User: The target is an Hpt domain-containing protein from Enterobacteriaceae: MSETSRAAFDEKRLAVLAQGNRSLMLTALRDAQRENRRDLEAARVAAREENYPSVKHHIHRLNGTAQLLGANELVNIAQRLEDRLPDAISTTELINVLDQIESSLNKLEQSIECFQS

My starting minibinder is: SSKESRKKILKAIKKLIKKIKKEIKKADSEKQKELKELLELFEEIAKIIDYHYRIAVKFALNLVENGRDLDTEPLKEALQALAELVEEEIKKEE

Structure prediction before any mutation:
């Protein structure tokens, strides 16, 4: 019994969009991870500059990318953070949530590597 | 990629969607199933193109290649026109 709930992304959704083209699915996953990593880094830079509207902008983009992949853990974390910005209560809490996003991206990367093999 | 490329491609996709809807009205039940699936996929691509242009155009090109099996000349022309537009706009970004 194979369940997609153990994967960090929605393989069935991507397969529909790609019409079963596995190479295209991998390309989309890799492109999405590159964009997610870029948005996370930009969010960290913006956080250090106390530019909370810019943090929100990058989290919004990351949330949209996560929704495309059906990466539900990442969507939940990003959506909750996005809803609290730009009025973040503390820098410590913001950094902690950005670390949670990074951890979720690492899990997603491992799922992509398993899909590739 | 530029906002102009996204607008051009989205407009072409919306035009293609309208043509698919017209062909669904003419089609028998078996052809309708094929066209409705194609319609749903292009509608999904249209939703993501503003956020994920590079991924969306790759999905669109792949879908055009699969959609060329349809035996409907007006759609074949529109699918080919979309493919040519996408390829032209990708070249501008290189």
């Amino acid at each position: 019994m194979s369940e997609t709930s153990r994967a960090a992304f929605d393989e069935k959704r991507l397969a529909v969009l790609a019409q079963g083209n596995r190479s295209l699915m991998l390309t989309a996953l890799r492109d999405a991870q590159r964009e997610n990593r870029r948005d996370l880094e930009a969010a960290r830079v913006a956080a250090r500059e106390e530019n909370y509207p810019s943090v929100k902008h990058h989290i919004h983009r990351l949330n949209g990318t996560a929704q495309l992949l059906g990466a539900n853990e990442l969507v939940n974390i990003a959506q909750r953070l996005e809803d609290r910005l730009p009025d973040a209560i503390s820098t410590t809490e913001l950094i902690n949530v950005l670390d949670q996003i990074e951890s979720s991206l690492n899990k997603l990367e491992q799922s992509i590597e398993c899909f590739q093999s | 990629s530029s906002k102009e490329s996204r607008k051009k491609i989205l407009k072409a996709i919306k035009k293609l969607i309208k043509k698919i809807k017209k062909e669904i009205k003419k089609a028998d039940s078996e052809k309708q199933k094929e066209l409705k699936e194609l319609l749903e996929l292009f509608e999904e691509i249209a939703k993501i193109i503003d956020y994920h242009y590079r991924i969306a155009v790759k999905f669109a090109l792949n879908l055009v290649e699969n959609g060329r099996d349809l035996d409907t000349e007006p759609l074949k022309e529109a699918l080919q026109a979309l493919a040519e537009l996408v390829e032209e706009e990708i070249k501008k970004e290189e």

Expert: Every structure and outcome here comes from prediction, not measurement.

User: What are the binder mutations L to N at position 38 and L to A at position 63 likely to do to binding?

Expert: Likely enhance it greatly, so this variant becomes the incumbent. In helix 2, L38 has no steady target contact, while N38 grazes target Q19. In helix 3, L63 rests against that glutamine, while A63 only brushes it. Binder N66 gains a hydrogen bond to target Q19, and binder H52 gains one to the backbone of target G64. Less bulk may let the glutamine settle, but neither mutation is tested alone.

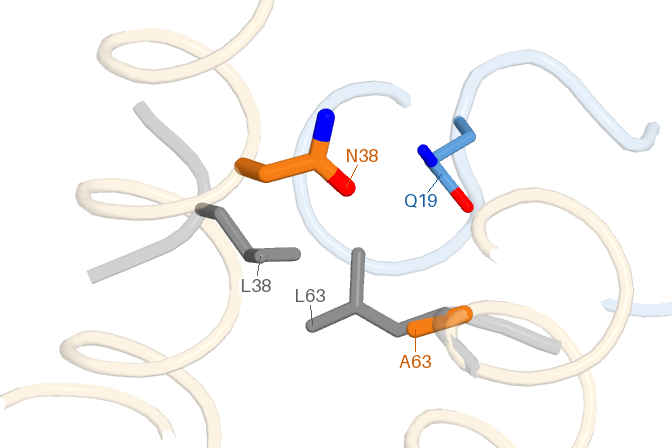
L to N at 38 and L to A at 63 beside target Q19, with old side chains gray, new ones orange and target residues blue. Throughout, dashed lines are the polar contacts of just the one model drawn; the text follows the consensus of the predictions, so the two can differ.

User: Does I to V at position 45 compromise recognition of the target?

Expert: Yes, predicted recognition suffers, and the incumbent stays. I45, in helix 2, just reaches target L17. Valine is one carbon shorter and loses that touch, suggesting that even this marginal hydrophobic contact is useful.

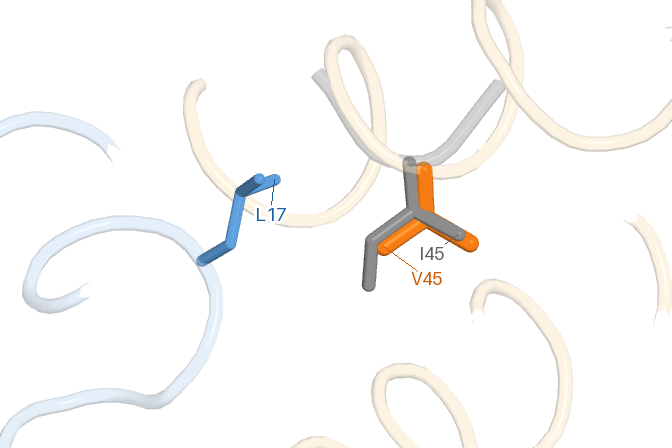
I to V at 45, with target L17.

User: Should N to I at position 38, with I to V at position 45, be considered a gain-of-binding variant?

Expert: No, it loses much of its predicted binding and is dropped. I38 grazes target Q19 as asparagine does, and V45 again misses target L17. The loss exceeds that from valine alone, so isoleucine probably makes a poorer neighbor for the polar glutamine.

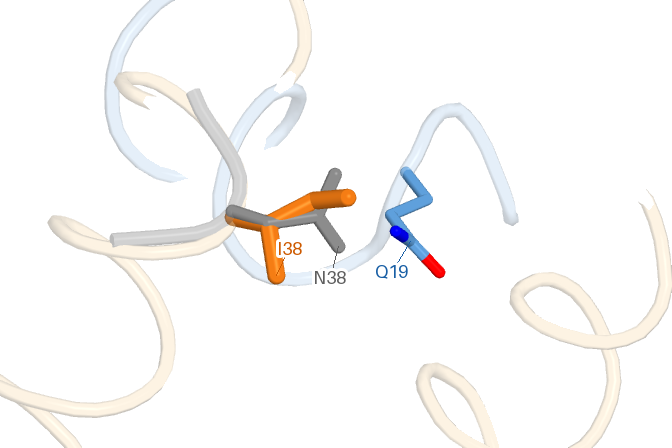
N to I at 38 near target Q19, with the old binder laid onto the new pose.

User: If the binder carried F to A at position 59 and N to F at position 62, would binding get stronger?

Expert: No, it is predicted to weaken sharply. In the incumbent's helix 3, F59 sits against target L17, A18, L24 and A28, while N62 hydrogen-bonds to target N21 and the A18 backbone. The variant has no reliable pose, so its contacts are unknown, but it gives up both a hydrophobic anchor and a hydrogen-bonding amide.

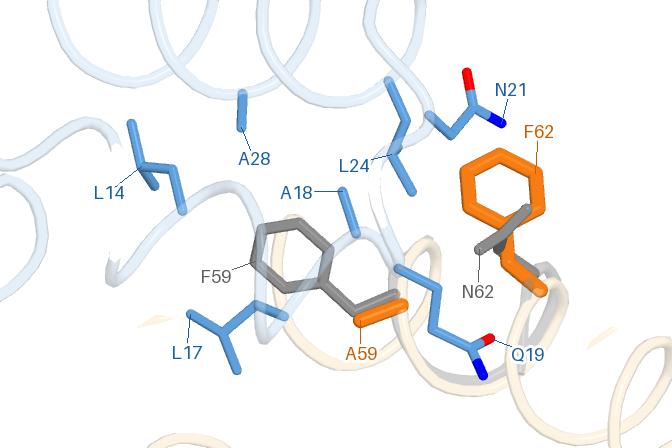
F to A at 59 and N to F at 62, overlaid on the earlier pose, with target L17, A18, N21, L24 and A28.

User: Before I order I to V at position 45 with I to R at position 55, does the pair hurt binding?

Expert: Yes, modelled binding suffers badly. I55, in helix 3, lies against target D31, A32 and L68. Arginine forms salt bridges with target D31 and E35 but leaves A32, and binder H52 loses its bond to target G64. Since valine alone costs less, the salt bridges seem a poor trade for isoleucine's compact fit.

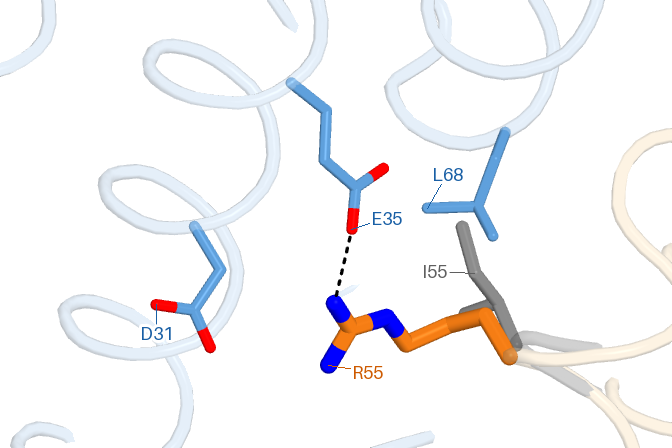
I to R at 55 with target D31, E35 and L68, the old binder laid onto the new pose.

User: What are L to A at position 41 and Y to L at position 51 likely to do?

Expert: Likely enhance binding, and both helix 2 mutations join the incumbent. L41 contacts target L17 and Q19, whereas alanine keeps only Q19. Neither residue at 51 makes steady contact. Binder N38 now hydrogen-bonds to target Q19, and binder E44 reaches target L17. Smaller side chains may seat the helix better, though the credit can't be divided.

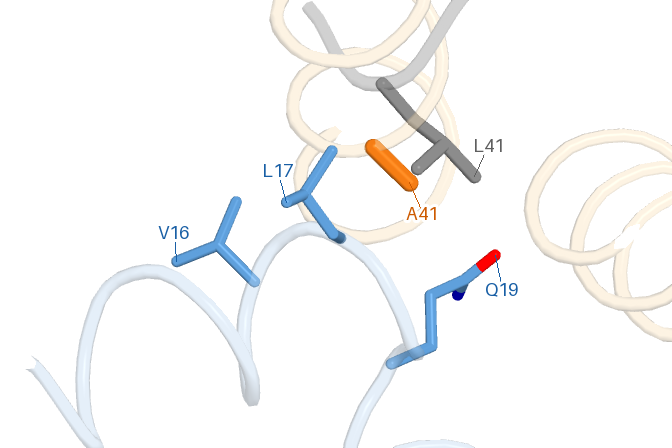
L to A at 41, with target V16, L17 and Q19.

User: Do N to F at position 38 and A to R at position 63 compromise recognition?

Expert: Yes, severely in the prediction, so neither is kept. F38 loses asparagine's hydrogen bond to target Q19. R63 leans on that glutamine and bonds to the backbone of target V16, but binder A41 loses its contact. Either bulky residue could be disturbing the fit around the glutamine.

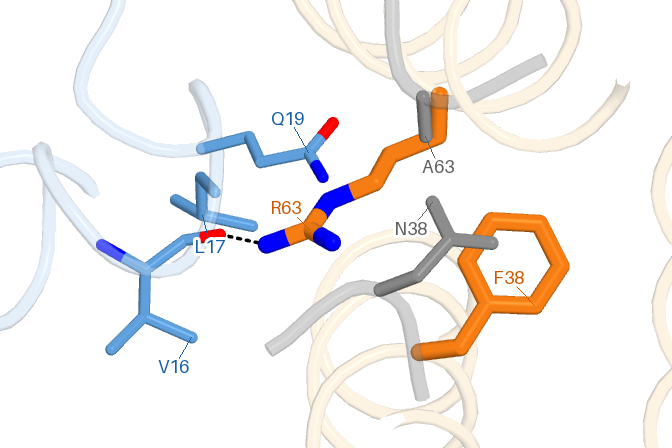
N to F at 38 and A to R at 63, with target V16, L17 and Q19.

User: Is K to G at position 58, with F to R at position 59, a gain-of-binding variant?

Expert: No, computed binding falls steeply, and no dependable pose emerges. Glycine removes the K58 salt bridge to target D31 and tends to loosen helices. Arginine puts a charge where F59 meets the hydrophobic patch around target L17 and L24. Either could be responsible, and the incumbent stands.

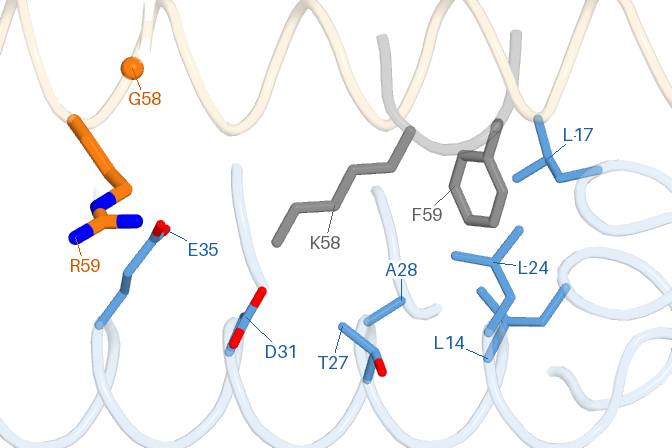
K to G at 58 and F to R at 59, overlaid on the earlier pose, with target L17, L24, A28 and D31.

User: If the binder carried H to N at position 52, would binding get stronger?

Expert: Yes, it is predicted to get much stronger, making this the incumbent. In the loop between helices 2 and 3, histidine touches target G64 and L68 and bonds to the G64 backbone. Asparagine instead hydrogen-bonds to target E35 and T65. Its small amide appears to suit that polar pair and let helix 2 nestle in: binder E44, I45 and L51 gain packing against target R13, L17 and G64, respectively.

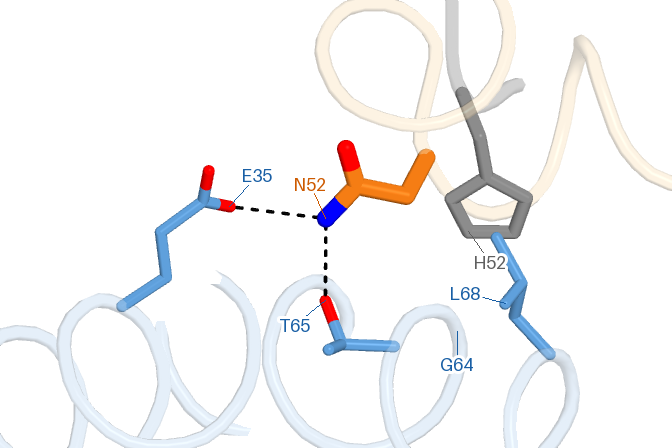
H to N at 52, with target E35, G64, T65 and L68.

User: Before I put R to L at position 54 on the order sheet, does it hurt binding?

Expert: No, it is predicted to be essentially neutral, and the incumbent stays. R54, in helix 3, forms a salt bridge with target E35, while leucine makes no lasting contact. The bridge may add little, as is common when water competes for the charges.

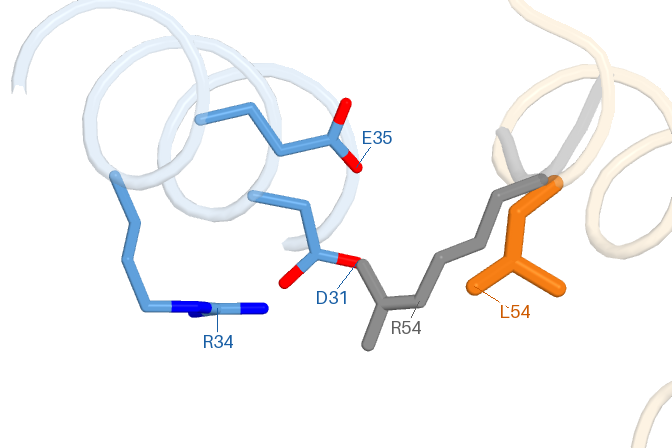
R to L at 54, with target D31, R34 and E35.

User: What's R to Y at position 54 likely to do to binding?

Expert: Likely nothing, so arginine remains. Tyrosine also gives up the bridge to target E35 without finding a steady partner, supporting the idea that this position is tolerant.

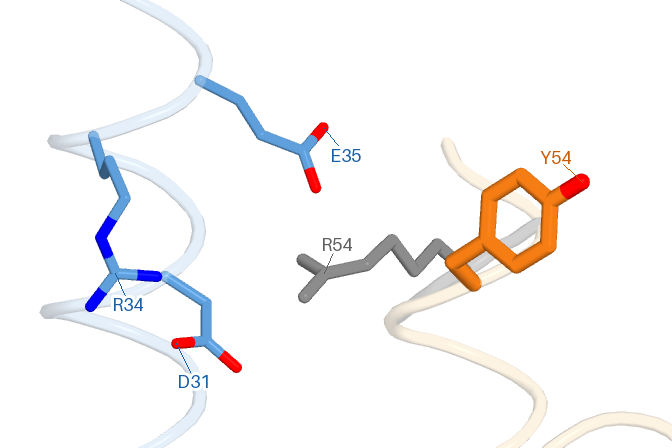
R to Y at 54, with target D31, R34 and E35.

User: Does A to Y at position 63 compromise recognition?

Expert: Yes, predicted recognition is far poorer, and alanine stays. Tyrosine presses against target Q19, which alanine only skims, and binder N38 and A41 both lose hold of that glutamine. The ring probably crowds it away from its other partners.

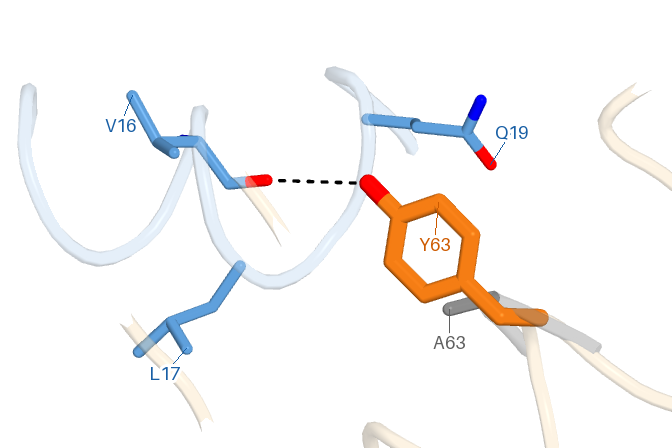
A to Y at 63, with target V16, L17 and Q19.

User: Should E to K at position 44, with A to E at position 63, count as a gain-of-binding variant?

Expert: No, expected binding drops far below the incumbent's, with no trustworthy pose. E44, in helix 2, lies along target R13, V16 and L17 and forms a salt bridge with the arginine. Lysine would likely repel it, while E63 may crowd target Q19. The two effects can't be separated.

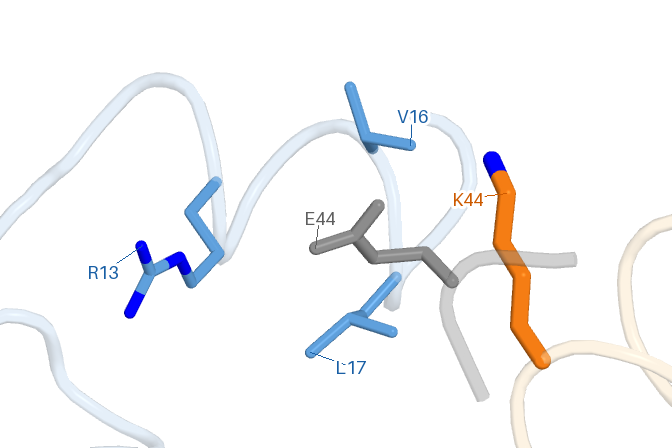
E to K at 44, with target R13, V16 and L17.

User: With R to Y at position 54 and N to L at position 62, would binding get stronger?

Expert: No, it is predicted to weaken greatly, so both are discarded. Leucine trades asparagine's hydrogen bonds to target A18 and N21 for packing against target L17, L24 and M25. The pose shifts, Y54 rests on target E35 in place of the salt bridge, and binder N38 and A41 leave target Q19. Since Y54 alone is neutral, the mutation at 62 is the likelier cause.

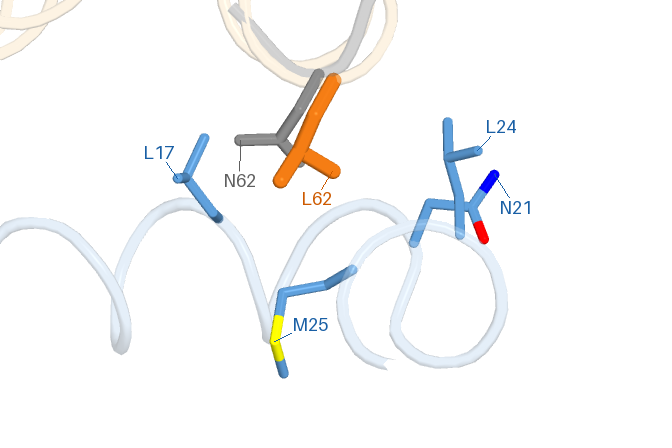
N to L at 62 with target L17, N21, L24 and M25, the old binder laid onto the new pose.

User: Before I order A to S at position 63 with N to T at position 66, do they hurt binding?

Expert: No, computed binding is about level, and the incumbent holds. In helix 3, S63 gains a hydrogen bond to target Q19, while T66 keeps touching it but loses asparagine's bond. One bond may offset the other.

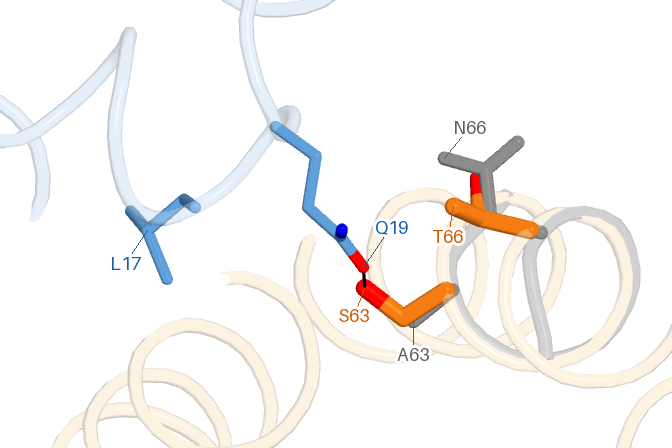
A to S at 63 and N to T at 66, with target L17 and Q19.

User: What are L to K at position 51 and A to V at position 83 likely to do to binding?

Expert: Likely nothing, and neither is adopted. L51 contacts target G64, Q67 and L68. Lysine keeps the first two and hydrogen-bonds to Q67, perhaps making up for losing L68. Position 83, in helix 4, has no steady target contact either way.

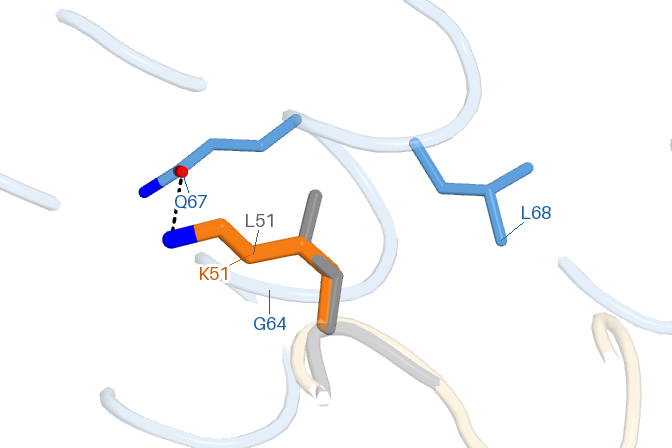
L to K at 51, with target G64, Q67 and L68.

User: Do E to V at position 40 and F to M at position 59 compromise recognition?

Expert: No, predicted recognition is about the same, leaving the incumbent in place. Either residue at 40, in helix 2, merely grazes target V16. Methionine keeps phenylalanine's contacts with target L17, A18 and L24, though not A28, so a flexible hydrophobic chain seems able to stand in for the ring.

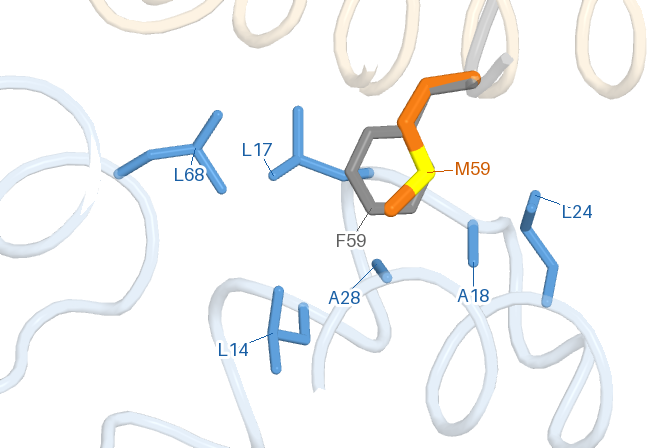
F to M at 59, with target L17, A18, L24 and A28.

User: Which design comes out best, and what does this target want?

Expert: The best carries N38, A41, L51, N52 and A63, and is predicted to bind far better than the start: SSKESRKKILKAIKKLIKKIKKEIKKADSEKQKELKENLEAFEEIAKIIDLNYRIAVKFALNAVENGRDLDTEPLKEALQALAELVEEEIKKEE

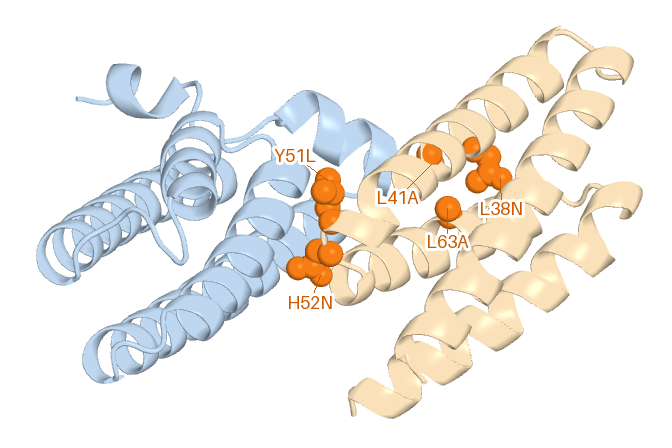
The final complex, with the target pale blue, the binder pale orange and side chains that differ from the start as orange spheres.

The predictions favor a hydrophobic center: binder I45, I48 and I55, with phenylalanine or methionine at 59, covering the surface around target L17, L24 and L68. Around it they favor matched polar groups: binder N52 for target E35 and T65, binder N62 for target A18 and N21, and probably binder E44 and K58 for target R13 and D31. Target Q19 seems best served by binder N38, a polar residue at 66 and small side chains at 41 and 63.

Binder positions 40, 51, 54 and 83 appear to tolerate the mutations tried. The predictions disfavor bulk at 63 and shortening I45. On the less direct evidence of paired mutations, they also disfavor hydrophobic residues at 38 or 62, alanine at 59, and positive charge at 44, 55 or 59.